Designing an antibody against a resuscitation-promoting factor domain

A surface that mixes nonpolar side chains with charged and amide groups poses a chemical problem: a binder must cover the oily parts while compensating any polar group it takes out of water. Here that surface belongs to the target, a resuscitation-promoting factor core lysozyme-like domain-containing protein from Actinomycetota, and the binder is an antibody Fv. All structures and changes in binding are computed, not measured.

Target sequence: MPPGWQPLGGTFACIRQMESSDNYSEPGGGAYQFLDSTWHSLGQPGTASDAPPWVQDAMAVELQQRSGWSQWTTAPLCGR

Starting heavy and light chains: VH: QVQLQQSGDDLVKPGASVKLSCKASGYTFTEYSIDWIKQRPGQGLEWIGRIYLYFGLVYYNEIFKGKATLTVDISSSTAYIQLSSLSSEDSAVYFCARMATGSNALAYWGQGTSVTVSS VL: DIQMTQSPASLSASVGETVTITCRTSGDDGNGLAWYQQKQGKSPQLLVYNANKLADGVPSRFSGSGSVTQYTLKISSLQPEDFGNYYCQHDYKAITTFGGGTKVEIK

Computed backbone of the complex, before any changes:
Amino acid sequence: MPPGWQPLGGTFACIRQMESSDNYSEPGGGAYQFLDSTWHSLGQPGTASDAPPWVQDAMAVELQQRSGWSQWTTAPLCGR
Amino acid sequence: QVQLQQSGDDLVKPGASVKLSCKASGYTFTEYSIDWIKQRPGQGLEWIGRIYLYFGLVYYNEIFKGKATLTVDISSSTAYIQLSSLSSEDSAVYFCARMATGSNALAYWGQGTSVTVSS
Amino acid sequence: DIQMTQSPASLSASVGETVTITCRTSGDDGNGLAWYQQKQGKSPQLLVYNANKLADGVPSRFSGSGSVTQYTLKISSLQPEDFGNYYCQHDYKAITTFGGGTKVEIK
Repeated sequence: MPPGWQPLGGTFACIRQMESSDNYSEPGGGAYQFLDSTWHSLGQPGTASDAPPWVQDAMAVELQQRSGWSQWTTAPLCGR
Repeated sequence: QVQLQQSGDDLVKPGASVKLSCKASGYTFTEYSIDWIKQRPGQGLEWIGRIYLYFGLVYYNEIFKGKATLTVDISSSTAYIQLSSLSSEDSAVYFCARMATGSNALAYWGQGTSVTVSS
Repeated sequence: DIQMTQSPASLSASVGETVTITCRTSGDDGNGLAWYQQKQGKSPQLLVYNANKLADGVPSRFSGSGSVTQYTLKISSLQPEDFGNYYCQHDYKAITTFGGGTKVEIK
């Protein structure tokens, strides 16, 4: 675990809650419910639920900046 | 307004190290990564790497592995690049940049920091 | 690794002319390509993203086109403020690559 890492707050925390009940080990895509194809397009191997929580957070940031909040149908429930 | 404010220019000796900063403002810092780009005098743009806010999750251009180390301090909304074992080839302007929302394009650039390695 | 070939490396043109800059990539990942303008001593400025979309505030005399492995930036009716350097940029699996650049000079 990186020193000083804490789960992302704000919109990302809300998305984790809506997608997986804030569970980084949630089957079918981890905390953010990444599709395997999306996960691989971000340069990551395997499936998201097998990655450390801080990797899942970073990939959520990359996905949001590359493709926008529409990548999560739950984002409107989080003010996006 | 999104702003990336970079640290002042440096004159450094060969073999030394330098750490440059990029302070972000005008957006939620934790929602975006930061890219670093090198430009030697009279040369083109060369991508160094991208950091996703957490130490240890950095994508590097292979030629900069072992030369550049990217870090962030979330509490100060500041990204850093450390350059080690400096030589004349490291004399350049270094930019930080942030992507536009919804694309891979770098919409926001810092003003650049000039590093001069002198004998 | 994705290679980027940008051409020409330099060109000279008069005010009012139309110029074209080309960028070729060695592979396609379905992502669009970006174009930047850089004036001497300044930071690059985004002109075009996703191959053909103008960034905010960019004059309509700039246009981008192309797909797959060949992309073009066109500057219609060149203005004095358009002289400078131009770069293309591609991102493939989170690795960004810039073209070698095109210097546009006044004839």

Numbering is sequential along each chain. Each variant is compared with the parent, the best design up to that point.

Problem. Do heavy-chain Tyr52→Ile and light-chain Ala94→Met make this antibody a better binder?

Solution. Yes, a far better one is predicted. The starting design has no reliable placement on the target, whereas this variant settles into one. Heavy-chain Ile52, in CDR-H2, rests against Ala58, Val61 and Glu62 of a target helix, and light-chain Met94, in CDR-L3, lies against target Leu42 and Glu62. A compact branched side chain and a long flexible one plausibly suit these surfaces, although their contributions cannot be separated here. This variant becomes the parent.

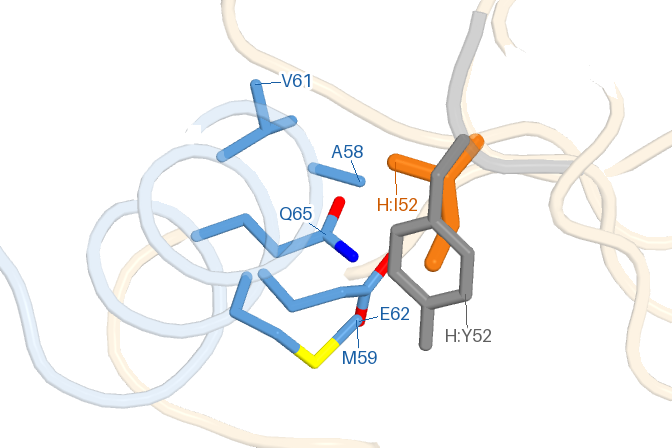
Heavy-chain Tyr52→Ile, with the old side chain in gray, the new one in orange, and target Ala58, Val61, Glu62 and their neighbors in blue. Throughout, dashed lines are the polar contacts of just the one model drawn; the text counts only contacts that most of the models share.

Problem. Is the light-chain Lys93→Glu variant a stronger binder than the parent?

Solution. No, it is predicted to be weaker. Either side chain at this CDR-L3 position only grazes target His40, Ser41 and Gly43, so local contacts do not explain the result. The losses lie elsewhere: heavy-chain Glu31 gives up its backbone hydrogen bond to target Gln64 and its contact with Trp69, and heavy-chain Tyr54 leaves target Trp5.

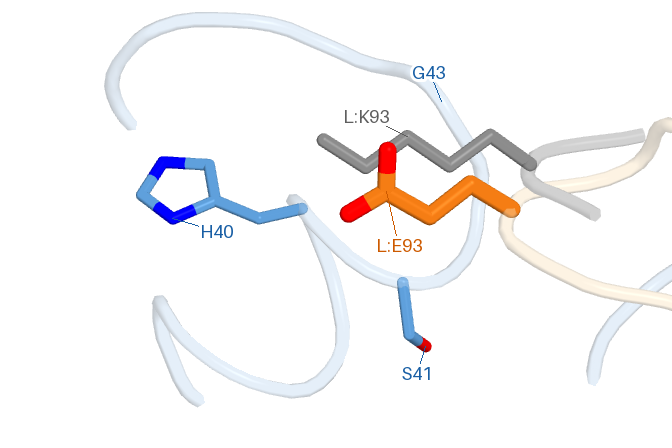
Light-chain Lys93→Glu beside target His40, Ser41 and Gly43.

Problem. Does heavy-chain Ala100→Tyr reduce binding to the target?

Solution. No, predicted binding holds. Alanine at this CDR-H3 position hardly reaches target Gln65, and tyrosine does no more. The ring appears to be tolerated without finding a partner, and the mutation is not kept.

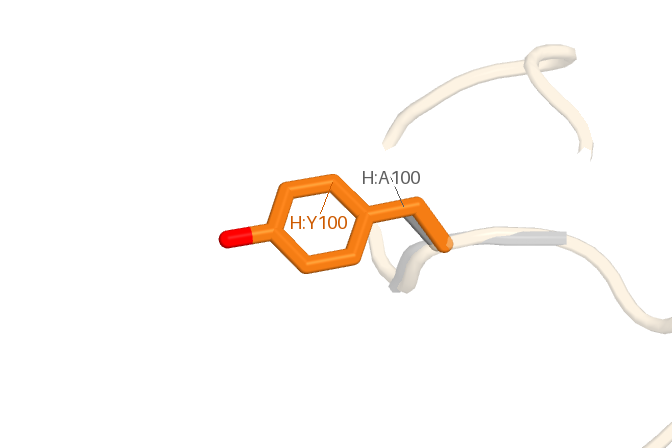
Heavy-chain Ala100→Tyr, with no target residue near enough to be drawn.

Problem. Rate heavy-chain Ile52→Glu with heavy-chain Tyr59→Leu as positive, negative or null for affinity.

Solution. Negative, by prediction. Position 52 trades its packing against the helix for a negative charge close to target Glu62. Heavy-chain Tyr59 hydrogen-bonds to target Gln44 and the Leu42 backbone and touches Met59, while leucine makes no lasting contact. Heavy-chain Glu31 also loses target Gln64, Trp69 and its salt bridge to Arg80. Repulsion and lost hydrogen bonds probably outweigh new packing elsewhere against target Ser41, Val61 and Arg66, but neither mutation can be blamed alone.

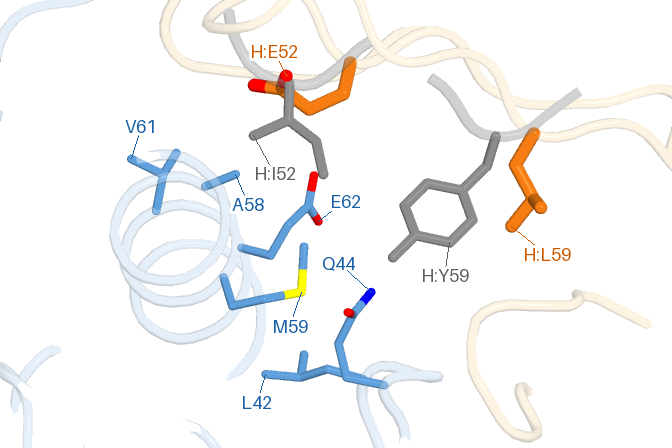
Heavy-chain Ile52→Glu and Tyr59→Leu with target Leu42, Gln44, Ala58, Met59, Val61 and Glu62.

Problem. Does the antibody bind the target better with heavy-chain Ser33→Lys?

Solution. No, it is expected to bind far worse. This CDR-H1 serine hydrogen-bonds to target Glu62 and Gln65 through its hydroxyl, and to Gln65 through its backbone. With lysine, the antibody has no dependable docking position. Although a positive charge might seem to suit target Glu62, the long side chain probably lacks room.

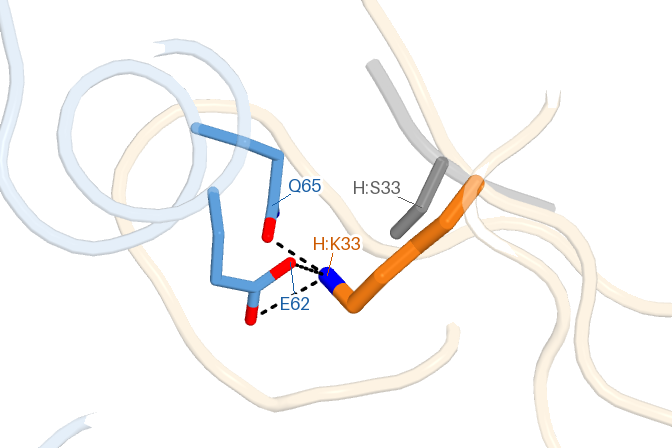
Heavy-chain Ser33→Lys near target Glu62 and Gln65.

Problem. Does heavy-chain Tyr54→Trp make this antibody a better binder?

Solution. Yes, it is predicted to. Tyrosine at this CDR-H2 position lies against target Gly4 and Trp5 and hydrogen-bonds to the Gln6 backbone. Tryptophan instead meets target Leu8, and heavy-chain Tyr59 loses its bond to the target Leu42 backbone. The broader ring may bury enough nonpolar surface to repay the lost hydrogen bonds. This variant becomes the parent.

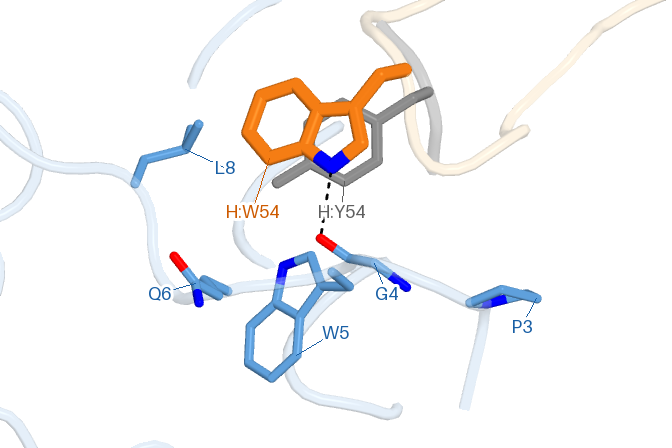
Heavy-chain Tyr54→Trp beside target Gly4, Trp5, Gln6 and Leu8.

Problem. Is the variant with heavy-chain Thr101→His and Ser103→Gly a stronger binder than the parent?

Solution. No, its computed binding is weaker. Histidine forms a hydrogen bond to target Gln64, which threonine only brushes, and glycine keeps serine's backbone bond to target Arg66. These contacts do not account for the decline. Glycine may loosen CDR-H3, or histidine may be costly to bury, but the paired change cannot distinguish these possibilities.

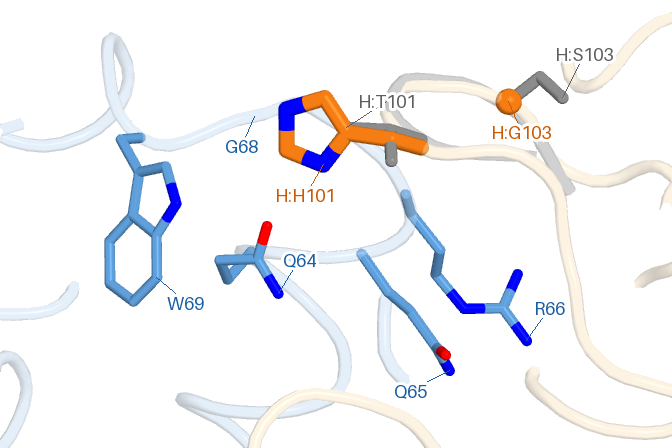
Heavy-chain Thr101→His and Ser103→Gly with target Gln64, Gln65, Arg66, Gly68 and Trp69.

Problem. Does light-chain Lys93→Glu reduce binding now that the parent carries heavy-chain Trp54?

Solution. Yes, it greatly reduces predicted binding. Both side chains again merely skim target His40, Ser41 and Gly43. Heavy-chain Tyr59 regains its bond to target Leu42, but heavy-chain Glu31 loses target Phe12, Gln64 and Trp69. The disturbance of Glu31 in both parents suggests that this charge reversal shifts how the whole antibody sits.

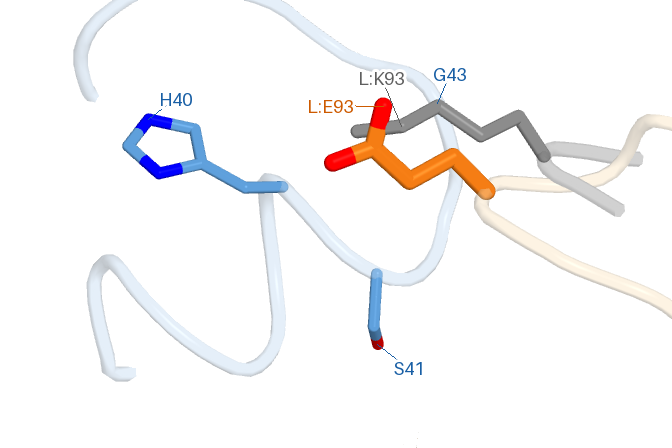
Light-chain Lys93→Glu near target His40, Ser41 and Gly43.

Problem. Rate heavy-chain Gly102→Ile as positive, negative or null for affinity.

Solution. Negative is the prediction. Isoleucine preserves glycine's hydrogen bond to the target Gln65 backbone and adds packing against Ser67 and Gly68, so the contacts alone give no reason for a loss. Glycine can adopt backbone angles that a branched residue resists, and CDR-H3 may need that freedom here.

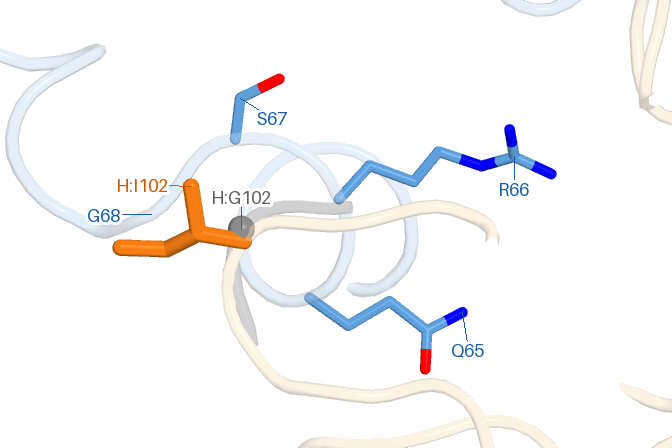
Heavy-chain Gly102→Ile beside target Gln65, Arg66, Ser67 and Gly68.

Problem. Does the antibody bind the target better with heavy-chain Tyr32→Asn?

Solution. No, modelled binding is worse. Both residues lean on target Gln65, and asparagine even adds a hydrogen bond to it, while heavy-chain Tyr59 recovers its bond to target Leu42. However, neighboring heavy-chain Glu31 loses its hold on target Gln64, Trp69 and Arg80. The aromatic ring may brace CDR-H1 so that Glu31 can reach these partners.

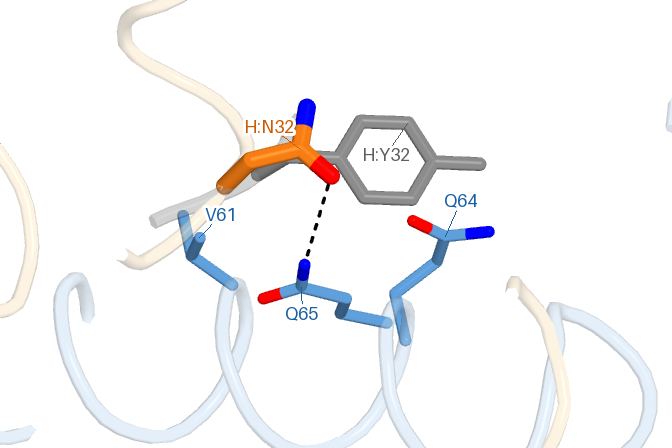
Heavy-chain Tyr32→Asn with target Val61, Gln64 and Gln65.

Problem. Do heavy-chain Trp54→Arg and light-chain Met94→Ala make this antibody a better binder?

Solution. No, a worse one is predicted. Arginine replaces the ring's contact on target Leu8 with a hydrogen bond to the Gly4 backbone. Methionine lies across target Leu42, Glu62 and Arg66, whereas alanine scarcely reaches the surface. Heavy-chain Leu53 gains contact with target Val61, and heavy-chain Tyr59 bonds to target Leu42, but lost packing at either or both mutated sites probably matters more.

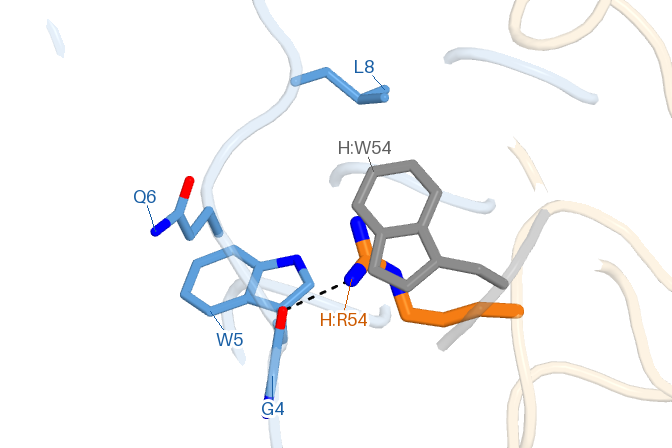
Heavy-chain Trp54→Arg beside target Gly4, Trp5, Gln6 and Leu8.

Problem. Is the variant with heavy-chain Trp54→Gln and Tyr59→Asn a stronger binder than the parent?

Solution. No, it is expected to be weaker. Neither amide holds a steady contact, so the antibody loses both tryptophan's packing against target Leu8 and tyrosine's glancing contact with Leu42, Gln44 and Met59. Heavy-chain Leu57 picks up target Trp54 and Val55, apparently too little to make up for the missing rings.

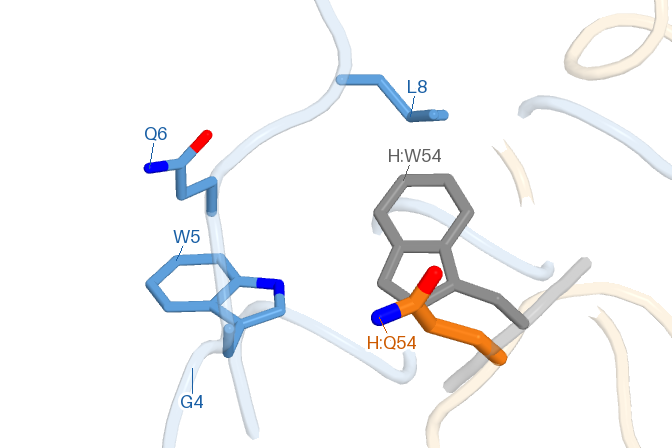
Heavy-chain Trp54→Gln near target Gly4, Trp5, Gln6 and Leu8.

Problem. Does heavy-chain Ile52→Asp reduce binding to the target?

Solution. Yes, predicted binding falls sharply. Isoleucine covers target Ala58, Val61 and Glu62, and with aspartate no credible bound arrangement emerges. A carboxylate here would probably have to shed water against nonpolar groups while facing another negative charge, which agrees with the earlier glutamate variant.

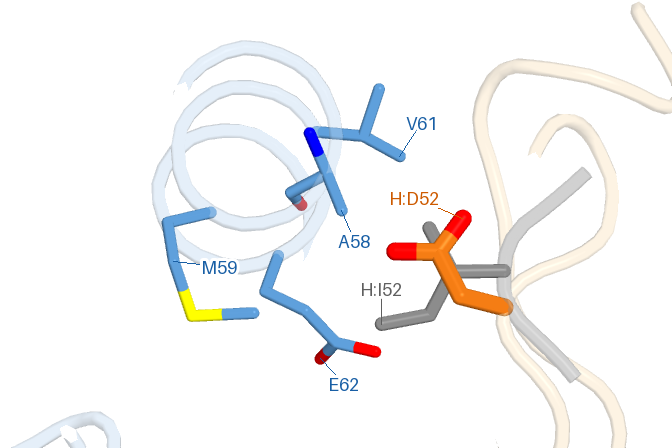
Heavy-chain Ile52→Asp with target Ala58, Met59, Val61 and Glu62.

Problem. Rate heavy-chain Met99→Ile as positive, negative or null for affinity.

Solution. Negative, as computed. Both side chains at this CDR-H3 position press against target Gln65 and Arg66. The variant also brings heavy-chain Leu57 onto target Val55 and restores the bond from heavy-chain Tyr59 to target Leu42, so the contacts leave the loss unexplained. Unbranched, flexible methionine may simply fit with less strain.

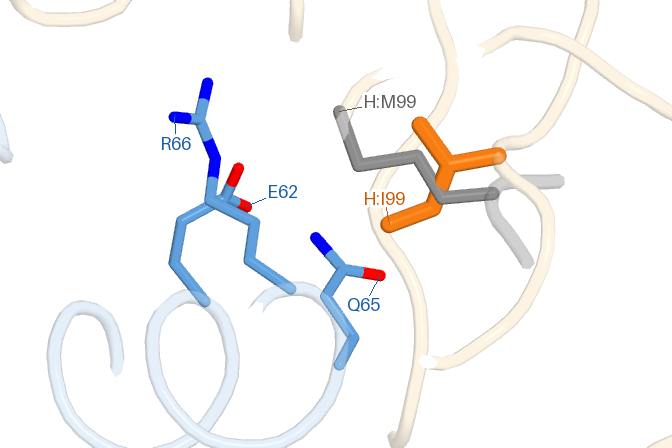
Heavy-chain Met99→Ile beside target Glu62, Gln65 and Arg66.

Problem. Does the antibody bind the target better with heavy-chain Ser33→Ala?

Solution. No, it is predicted to bind worse. The backbone hydrogen bond to target Gln65 survives, but the side-chain bonds to Glu62 and Gln65 vanish with the hydroxyl. Together with the lysine variant, this suggests that the position needs both small size and a hydrogen-bonding group.

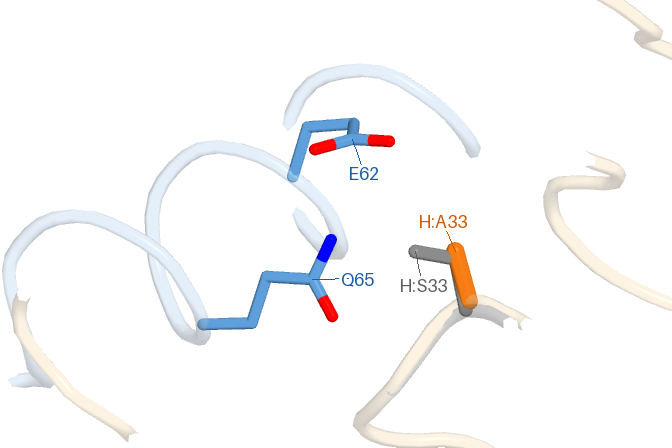
Heavy-chain Ser33→Ala near target Glu62 and Gln65.

Problem. Does light-chain Asp91→Glu make this antibody a better binder?

Solution. Yes, according to the prediction. Either acid at this CDR-L3 position forms a salt bridge with target Arg66, but with glutamate, heavy-chain Arg50 also forms one with target Glu62. The extra methylene may let the charged groups settle into a better arrangement across both antibody chains. This variant becomes the parent.

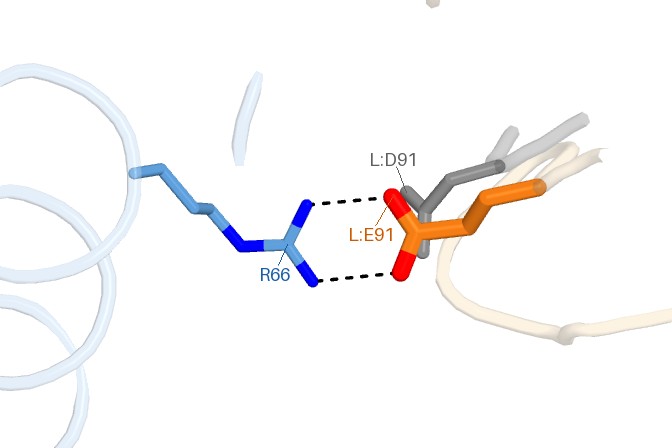
Light-chain Asp91→Glu with target Arg66.

Problem. Is the variant with heavy-chain Trp54→Ile and Ser103→Leu a stronger binder than the parent?

Solution. No, it is modelled as weaker. In this parent heavy-chain Trp54 rests on target Trp5, and isoleucine does likewise. CDR-H3, however, slips along the target backbone: position 103 bonds to Gln65 instead of Arg66, and heavy-chain Gly102 and Asn104 gain bonds to target Gln64 and Gln65, respectively. Target Arg66 escapes the like charge of heavy-chain Arg50 but loses its packing with heavy-chain Met99 and light-chain Met94. The slip, the smaller side chain at position 54, or both could be responsible.

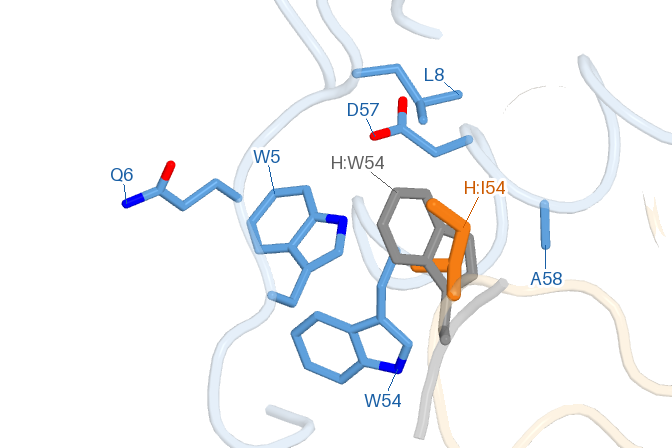
Heavy-chain Trp54→Ile with target residues including Trp5, Gln6, Leu8 and Ala58.

The best design overall carries heavy-chain Tyr52→Ile and Tyr54→Trp with light-chain Asp91→Glu and Ala94→Met. It is predicted to bind far better than the starting design, with a confidently modelled interface.

Final sequences: VH: QVQLQQSGDDLVKPGASVKLSCKASGYTFTEYSIDWIKQRPGQGLEWIGRIILWFGLVYYNEIFKGKATLTVDISSSTAYIQLSSLSSEDSAVYFCARMATGSNALAYWGQGTSVTVSS VL: DIQMTQSPASLSASVGETVTITCRTSGDDGNGLAWYQQKQGKSPQLLVYNANKLADGVPSRFSGSGSVTQYTLKISSLQPEDFGNYYCQHEYKMITTFGGGTKVEIK

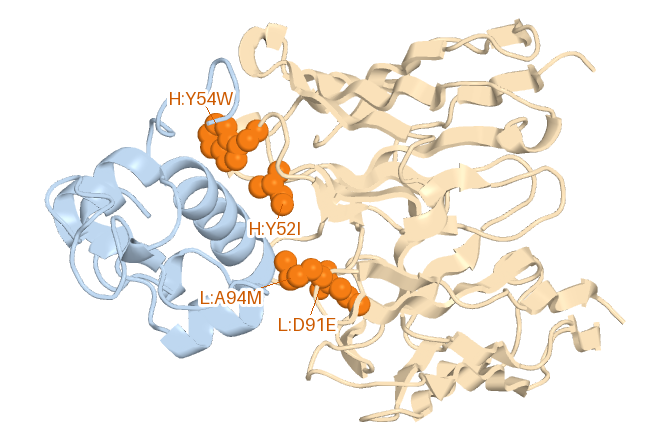
The whole final complex, with the target in pale blue, the antibody in pale orange and side chains that differ from the start as orange spheres.

For this target, the predictions favor nonpolar packing around a closely fitted polar center. The packing comes from a compact hydrophobic residue at heavy-chain 52 against target Ala58, Val61 and Glu62, tryptophan at heavy-chain 54 near target Trp5 and Leu8, and flexible methionines at heavy-chain 99 and light-chain 94 around target Arg66.

In the polar center, they favor a small hydroxyl side chain at heavy-chain 33 for target Gln65, and glutamate at light-chain 91 for target Arg66, with heavy-chain Arg50 pairing with target Glu62. Heavy-chain Gly102 and Ser103 supply backbone bonds to target Gln65 and Arg66. Heavy-chain Glu31, apparently supported by Tyr32, engages target Phe12, Gln64, Trp69 and Arg80.

The predictions disfavor an acid at heavy-chain 52, glutamate at light-chain 93, lysine or alanine at heavy-chain 33, asparagine at heavy-chain 32, and isoleucine at heavy-chain 99 or 102. Variants that replace heavy-chain Trp54 also fare worse, though each carries a second mutation. Added contacts alone are a poor guide to predicted affinity, and preserving the fit of CDR-H1 and CDR-H3 appears to matter more.